# Fitting a minibinder to a GCN5-related N-acetyltransferase

A surface that mixes acids, bases and hydrophobic side chains poses an awkward problem: a binder must cover the greasy patches while compensating polar groups for the water they lose. This site on a GCN5-related N-acetyltransferase from Ferrimonas balearica set that problem for a 93-residue minibinder. All structures here were predicted, and all binding outcomes were computed from them rather than measured.

Target sequence: MFTLPIDDDIKLALLGPEHAARLFELVLANRDHLSHFLAWPGLVQQQEDSRQYLCQMLGEYGEGHSLTCGVLLDNELVGMMDLRGLDARRVGVLGYWLAEAYQGRGIVTRAARGLIRYGFVQLELEKIELRCAVSNHRSQAVAERLGCELEGTLRRAELVNGHCFDHRVYGLMRNQWQSG

Starting binder: GEEEREVRIFGRPLRAVFVERGDEASANVVDPRTGDRYKLLVLRRRVDGRTRYRVYLFVFSETSMPSLLSREVEGEDENKADPAAAFVRDLSR

In the starting model, binder strands 4 and 5 lay against a helical face of the target that included D49, Q52, Q56 and E60. The binder's loop at 61–65 reached toward target R84, W97 and R131, then returned into strand 6. Each design was made from the running best, and only improvements were carried forward.

## Strand 5 and the target helix

The Y56->K variant had far weaker predicted binding than the starting binder. On strand 5, the tyrosine had hydrogen-bonded to target D49 and rested against D49 and Q52. Lysine could in principle pair with the aspartate, but no reliable pose emerged, suggesting that a flexible cation could not replace the ring and its hydroxyl.

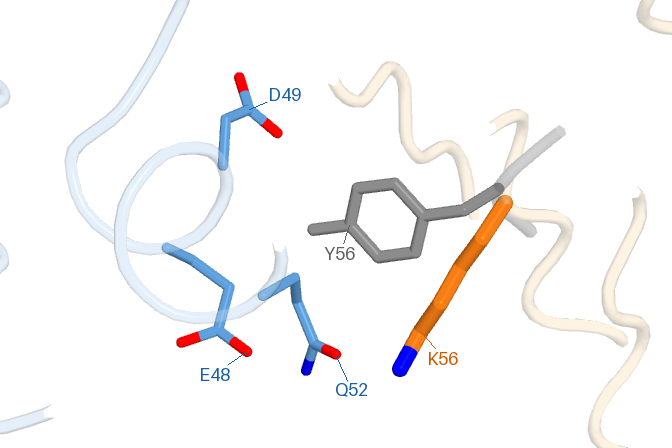
Y56->K beside target E48, D49 and Q52, with the old side chain gray, the new one orange and target residues blue. Only one of the repeated predictions is pictured each time, with dashes for its possible hydrogen bonds; only those that persist from model to model count as bonds in the text.

Relative to the running best, F60->H made a poorer predicted binder. This strand 5 phenylalanine had leaned on target M57 and E60. The variant's placement was uncertain, but a smaller, more polar ring was plausibly a worse partner for methionine.

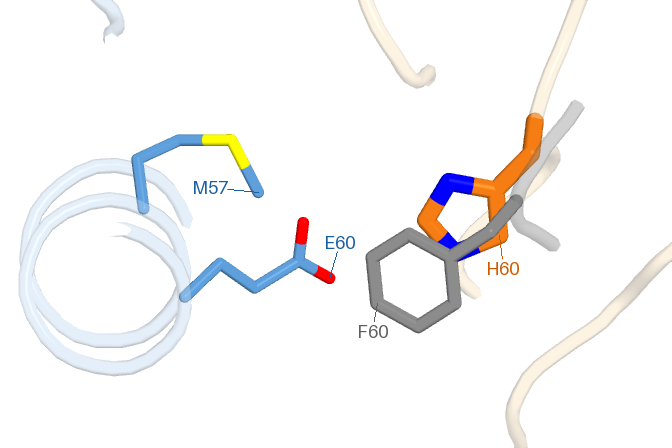
F60->H with target M57 and E60.

## The loop and its neighbouring strands

Under E62->R, modelled binding was better. The loop glutamate had formed a salt bridge with target R89 while sitting close to the acidic D87. Arginine lay against target G85, with its own charge near R89. Relief from D87 and the new packing may have outweighed that repulsion. This design became the running best.

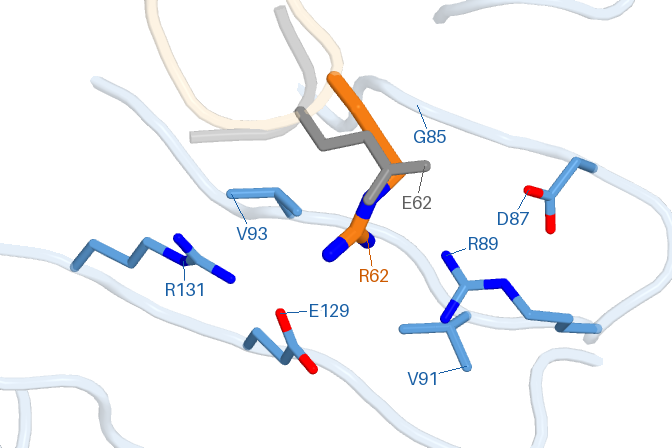
E62->R among target G85, D87, R89 and E129.

With R12->E, V17->R, M65->P and D90->E installed, the binder was predicted to be far inferior. Only the loop's M65 had made steady contact, against target W40, R84 and W97. Proline lacks methionine's reach and constrains the backbone, but with no dependable pose, the replacements outside the interface could not be excluded as causes.

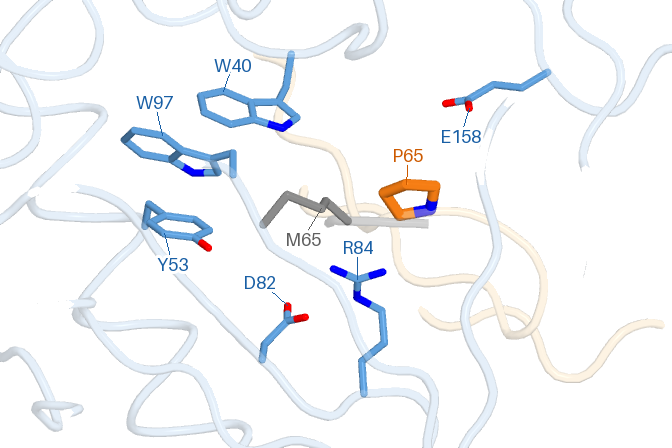
M65->P laid onto the earlier design's pose, near target W40, R84 and W97.

The variant combining L43->Y, F60->N, S61->Q and M65->V had much weaker computed binding than the running best, and no settled position. Binder L43 had touched target Q52 from strand 4, while binder S61 only grazed target R84. Shortening binder F60 and M65 may have uncovered target M57 and W97, though neither replacement was tested alone.

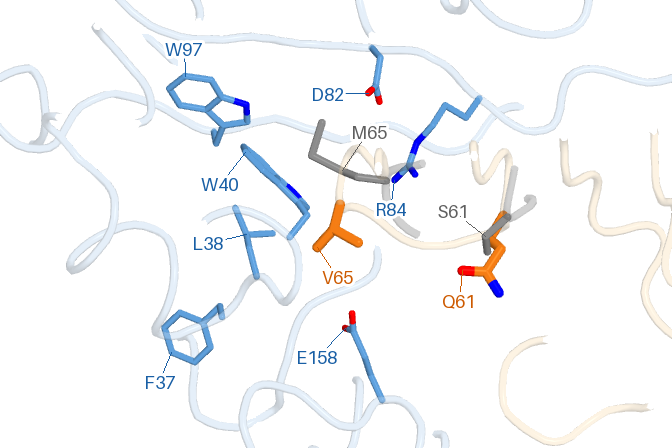
M65->V and S61->Q near target W40, R84 and W97.

Together, Y56->Q, F58->S, T63->Y and L68->W made a far poorer predicted binder than the running best. The binder's two rings had covered target D49, Q52 and Q56, its L68 had also met D49, and its T63 had contacted target R84 and R131. No trustworthy pose showed whether lost rings or added bulk mattered more.

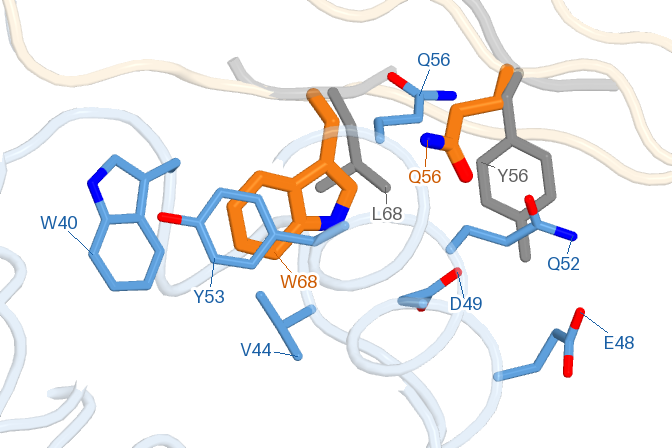
L68->W and Y56->Q around target D49, Q52 and Y53.

## Charges and rings across the sheet

Under R37->E, predicted binding was worse. The strand 4 arginine had formed a salt bridge with target E60 and rested on target H65. Glutamate, sharing E60's charge, kept no steady contact. New contacts from the binder's loop to target D82 and R84 apparently did not make up the loss.

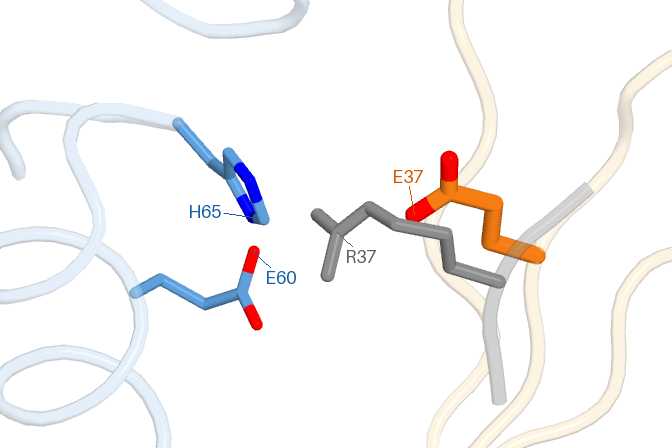
R37->E beside target E60 and H65.

With Y56->L, F60->Y, M65->E and L69->E in place, the binder proved far inferior in the prediction and could not be placed reliably. Leucine lacked the hydroxyl that had bonded to target D49. The glutamates put charge where hydrophobic side chains had met target W40, W97 and L43, a likely further cost.

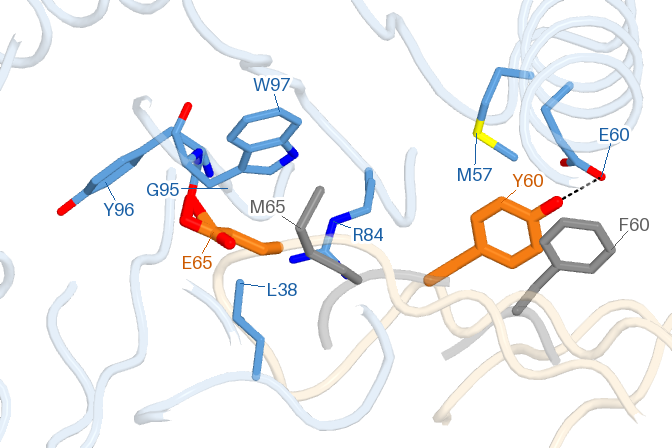
M65->E and F60->Y with target M57, E60 and W97.

For the R37->H, L41->I, Y56->T and F58->H variant, expected binding was far weaker than that of the running best. The original residues had spanned target D49, Q52, Q56, E60 and H65. The new contacts were unresolved, but losing both the long cation and aromatic surface could have loosened the sheet's hold.

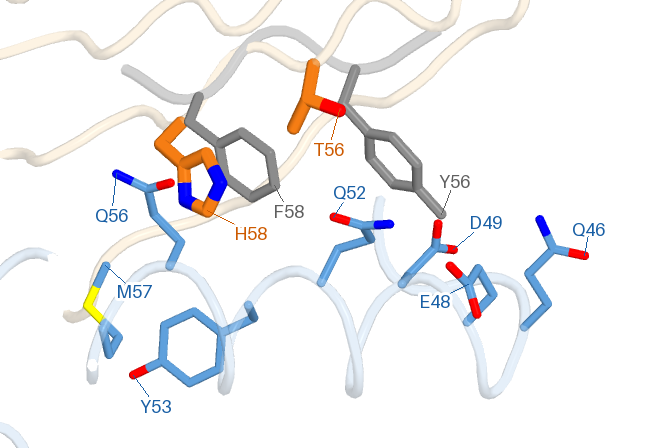
F58->H and Y56->T facing target D49, Q52 and Q56.

Compared with the running best, K39->E, L43->F, F58->Y and E72->V gave a much poorer modelled binder, with no convincing pose. Binder K39 had hydrogen-bonded to target Q56, binder L43 and F58 had met target Q52, and binder E72 had only brushed target Q46. Charge reversal or crowding by larger side chains might have been responsible.

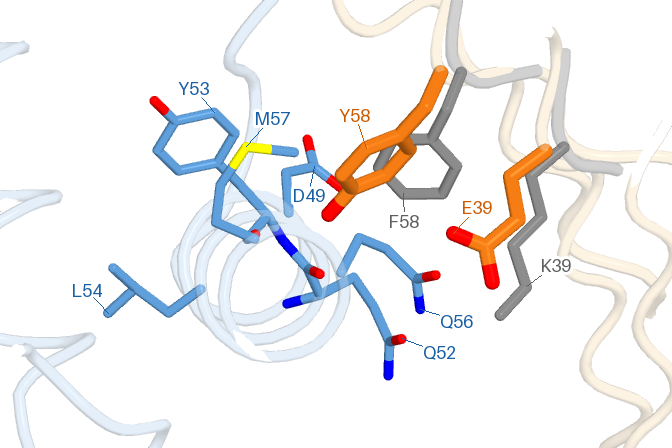
F58->Y and K39->E laid onto the earlier design's pose, near target Q52 and Q56.

Under R37->Q, computed binding was far worse. Contact with target E60 and H65 vanished again, although binder S61 and P66 gained contacts with target R84. Since both neutral and acidic replacements hurt, arginine's salt bridge and packing probably mattered. The contacts did not explain why glutamine fared worse than glutamate.

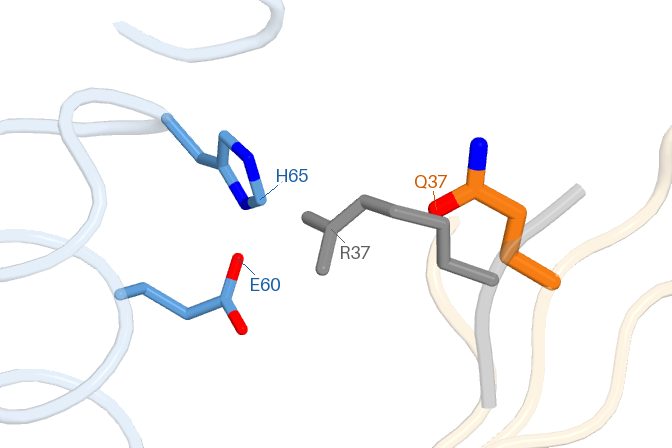
R37->Q beside target E60 and H65.

With R54->H installed, the binder was predicted to be inferior. From strand 5, arginine had hydrogen-bonded to target Q45, touched Q46 and formed a salt bridge with D49. Histidine made only a hydrogen bond to target Q46, probably being too short and too seldom charged to do the rest.

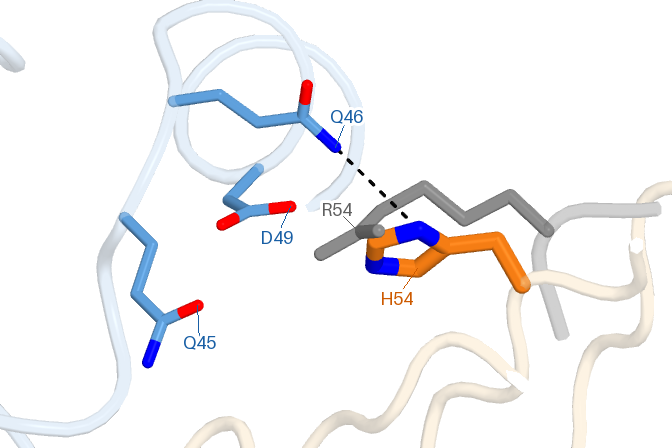
R54->H with target Q45, Q46 and D49.

## The loop around target R84

The L41->Q, R62->P, T63->E and L68->A variant was on par with the running best in predicted binding, and was not kept. Binder Q41 hydrogen-bonded to target Q52, and the backbone bond to target R84 moved from binder position 63 to 62. Binder E63 gained a salt bridge with target R131 and a hydrogen bond to H167, while binder A68 lost contact with target D49. Gains and losses may have cancelled.

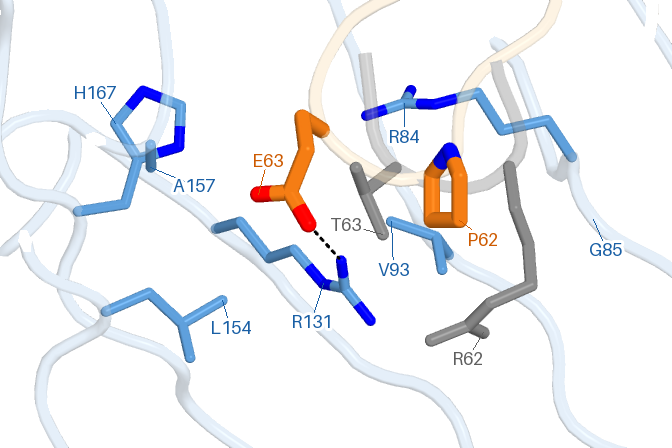
R62->P and T63->E near target R84, R131 and H167.

Relative to the running best, K39->R, R62->E, S64->R and K80->A made a far poorer predicted binder, without a clear pose. The set undid the earlier gain at binder position 62 and altered the partner of target Q56. It also placed a cation where the backbone had bonded to target R84, possibly inviting repulsion. Binder K80 had made no steady contact.

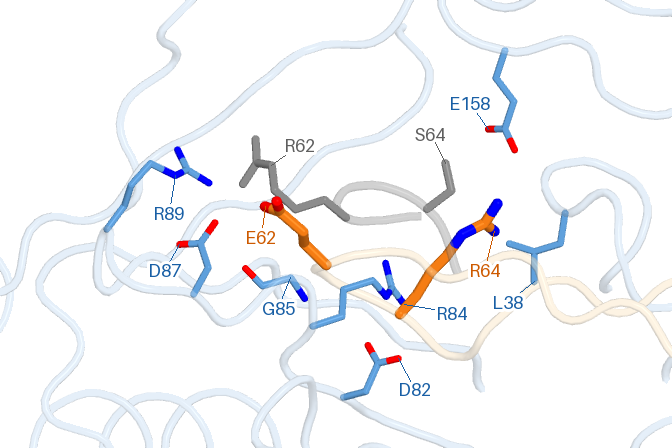
R62->E and S64->R laid onto the earlier design's pose, near target R84, D87 and R89.

Under T63->D, S64->A, L69->Y and R71->Q, modelled binding was better, and all four were carried forward. Binder D63 formed a salt bridge with target R131. Its backbone no longer bonded to target R84, but binder S61 and R62 now did, alongside A64. Binder Y69 kept the contact with target L43, and Q71, like the arginine before it, had no steady partner. A better-seated loop was a plausible cause, though no replacement was isolated.

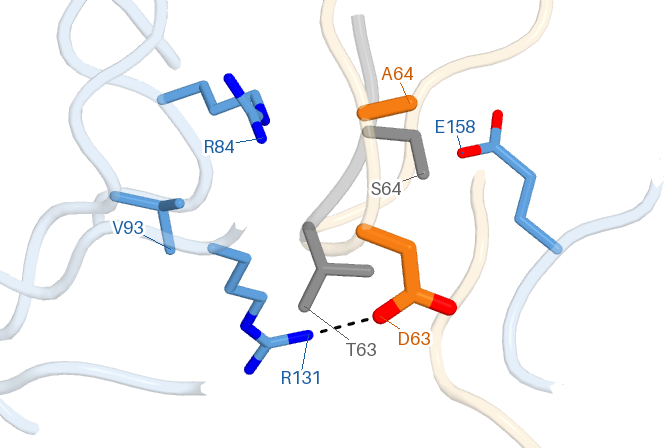
T63->D and S64->A with target R84, V93 and R131.

With K39->R, A64->S, M65->P and L68->A installed, the binder was computed to be far inferior to the new running best, and its placement was uncertain. Binder M65 had by now nestled among target M80, D82, G95, Y96 and W97, so proline was again a suspect. However, the other replacements altered partners of target Q56, R84, D49 and Y53.

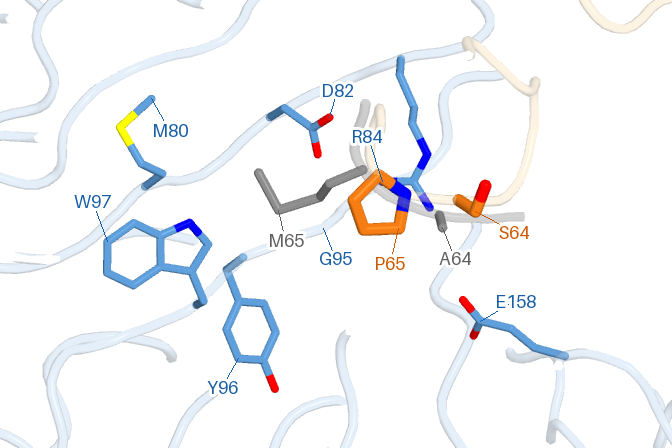
M65->P and A64->S laid onto the earlier design's pose, near target M80, R84 and W97.

## Around target Q52 and Y53

The L43->Q, L68->A, K80->L and V88->L variant had stronger predicted binding than the running best, and took its place. Binder Q43 only skimmed target E48 and Q52, where leucine had packed against Q52. Binder A68 gave up target D49 and Y53 for a glancing touch on target L43. Positions 80 and 88, in the binder's helix, made no steady target contact before or after. The contacts did not explain the gain.

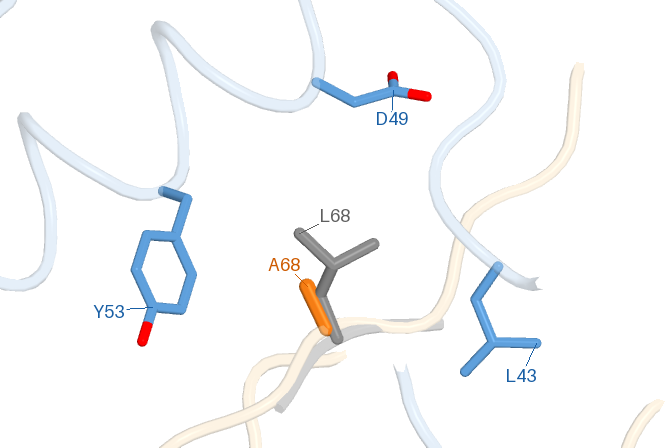
L68->A beside target L43, D49 and Y53.

Against that running best, R37->Y, Q43->N, Y56->K and P66->L made a far poorer predicted binder, with no reliable pose. Binder P66 had rested on target M57 and made a backbone hydrogen bond to target Y53. Leucine may have disturbed that turn, but the set also removed binder R37 and Y56, each already costly to replace alone.

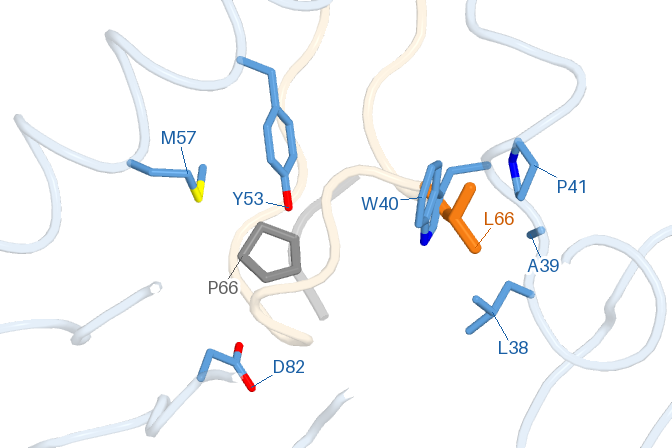
P66->L laid onto the earlier design's pose, near target W40, Y53 and M57.

## The whole interface

The overall best design carried L43->Q, E62->R, T63->D, S64->A, L68->A, L69->Y, R71->Q, K80->L and V88->L. Its predicted binding was far better than the starting binder's, and its interface was modelled with confidence.

Final binder: GEEEREVRIFGRPLRAVFVERGDEASANVVDPRTGDRYKLLVQRRRVDGRTRYRVYLFVFSRDAMPSAYSQEVEGEDENLADPAAAFLRDLSR

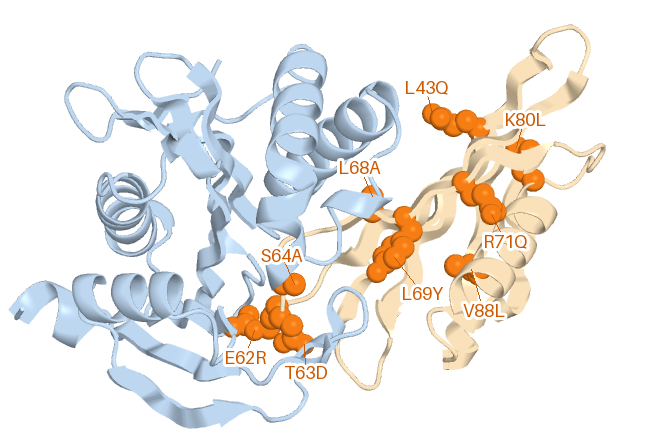
The final complex, with the target pale blue, the binder pale orange and side chains that differ from the start as orange spheres.

Along the target helix, the predictions favored long cations flanking aromatic rings. Binder R37 and R54 paired with target E60 and D49, respectively. Between them, binder Y56 supplied a ring and a hydroxyl, and F60 a hydrophobic face for target M57. Single replacements supported all four choices. Binder K39 and F58 also looked worth keeping against target Q56, though they were changed only in combinations.

In the loop, the predictions favored backbone hydrogen bonds to target R84 and arginine at 62, which ultimately paired with target E129. The best design also had an acid at 63 for target R131 and a long, flexible methionine at 65 beside target W97, while binder positions 43 and 68 did not need large hydrophobic side chains. The predictions argued against removing the sheet's two arginines, trading its rings for smaller polar groups, or replacing M65, a change that appeared only in designs that fared far worse.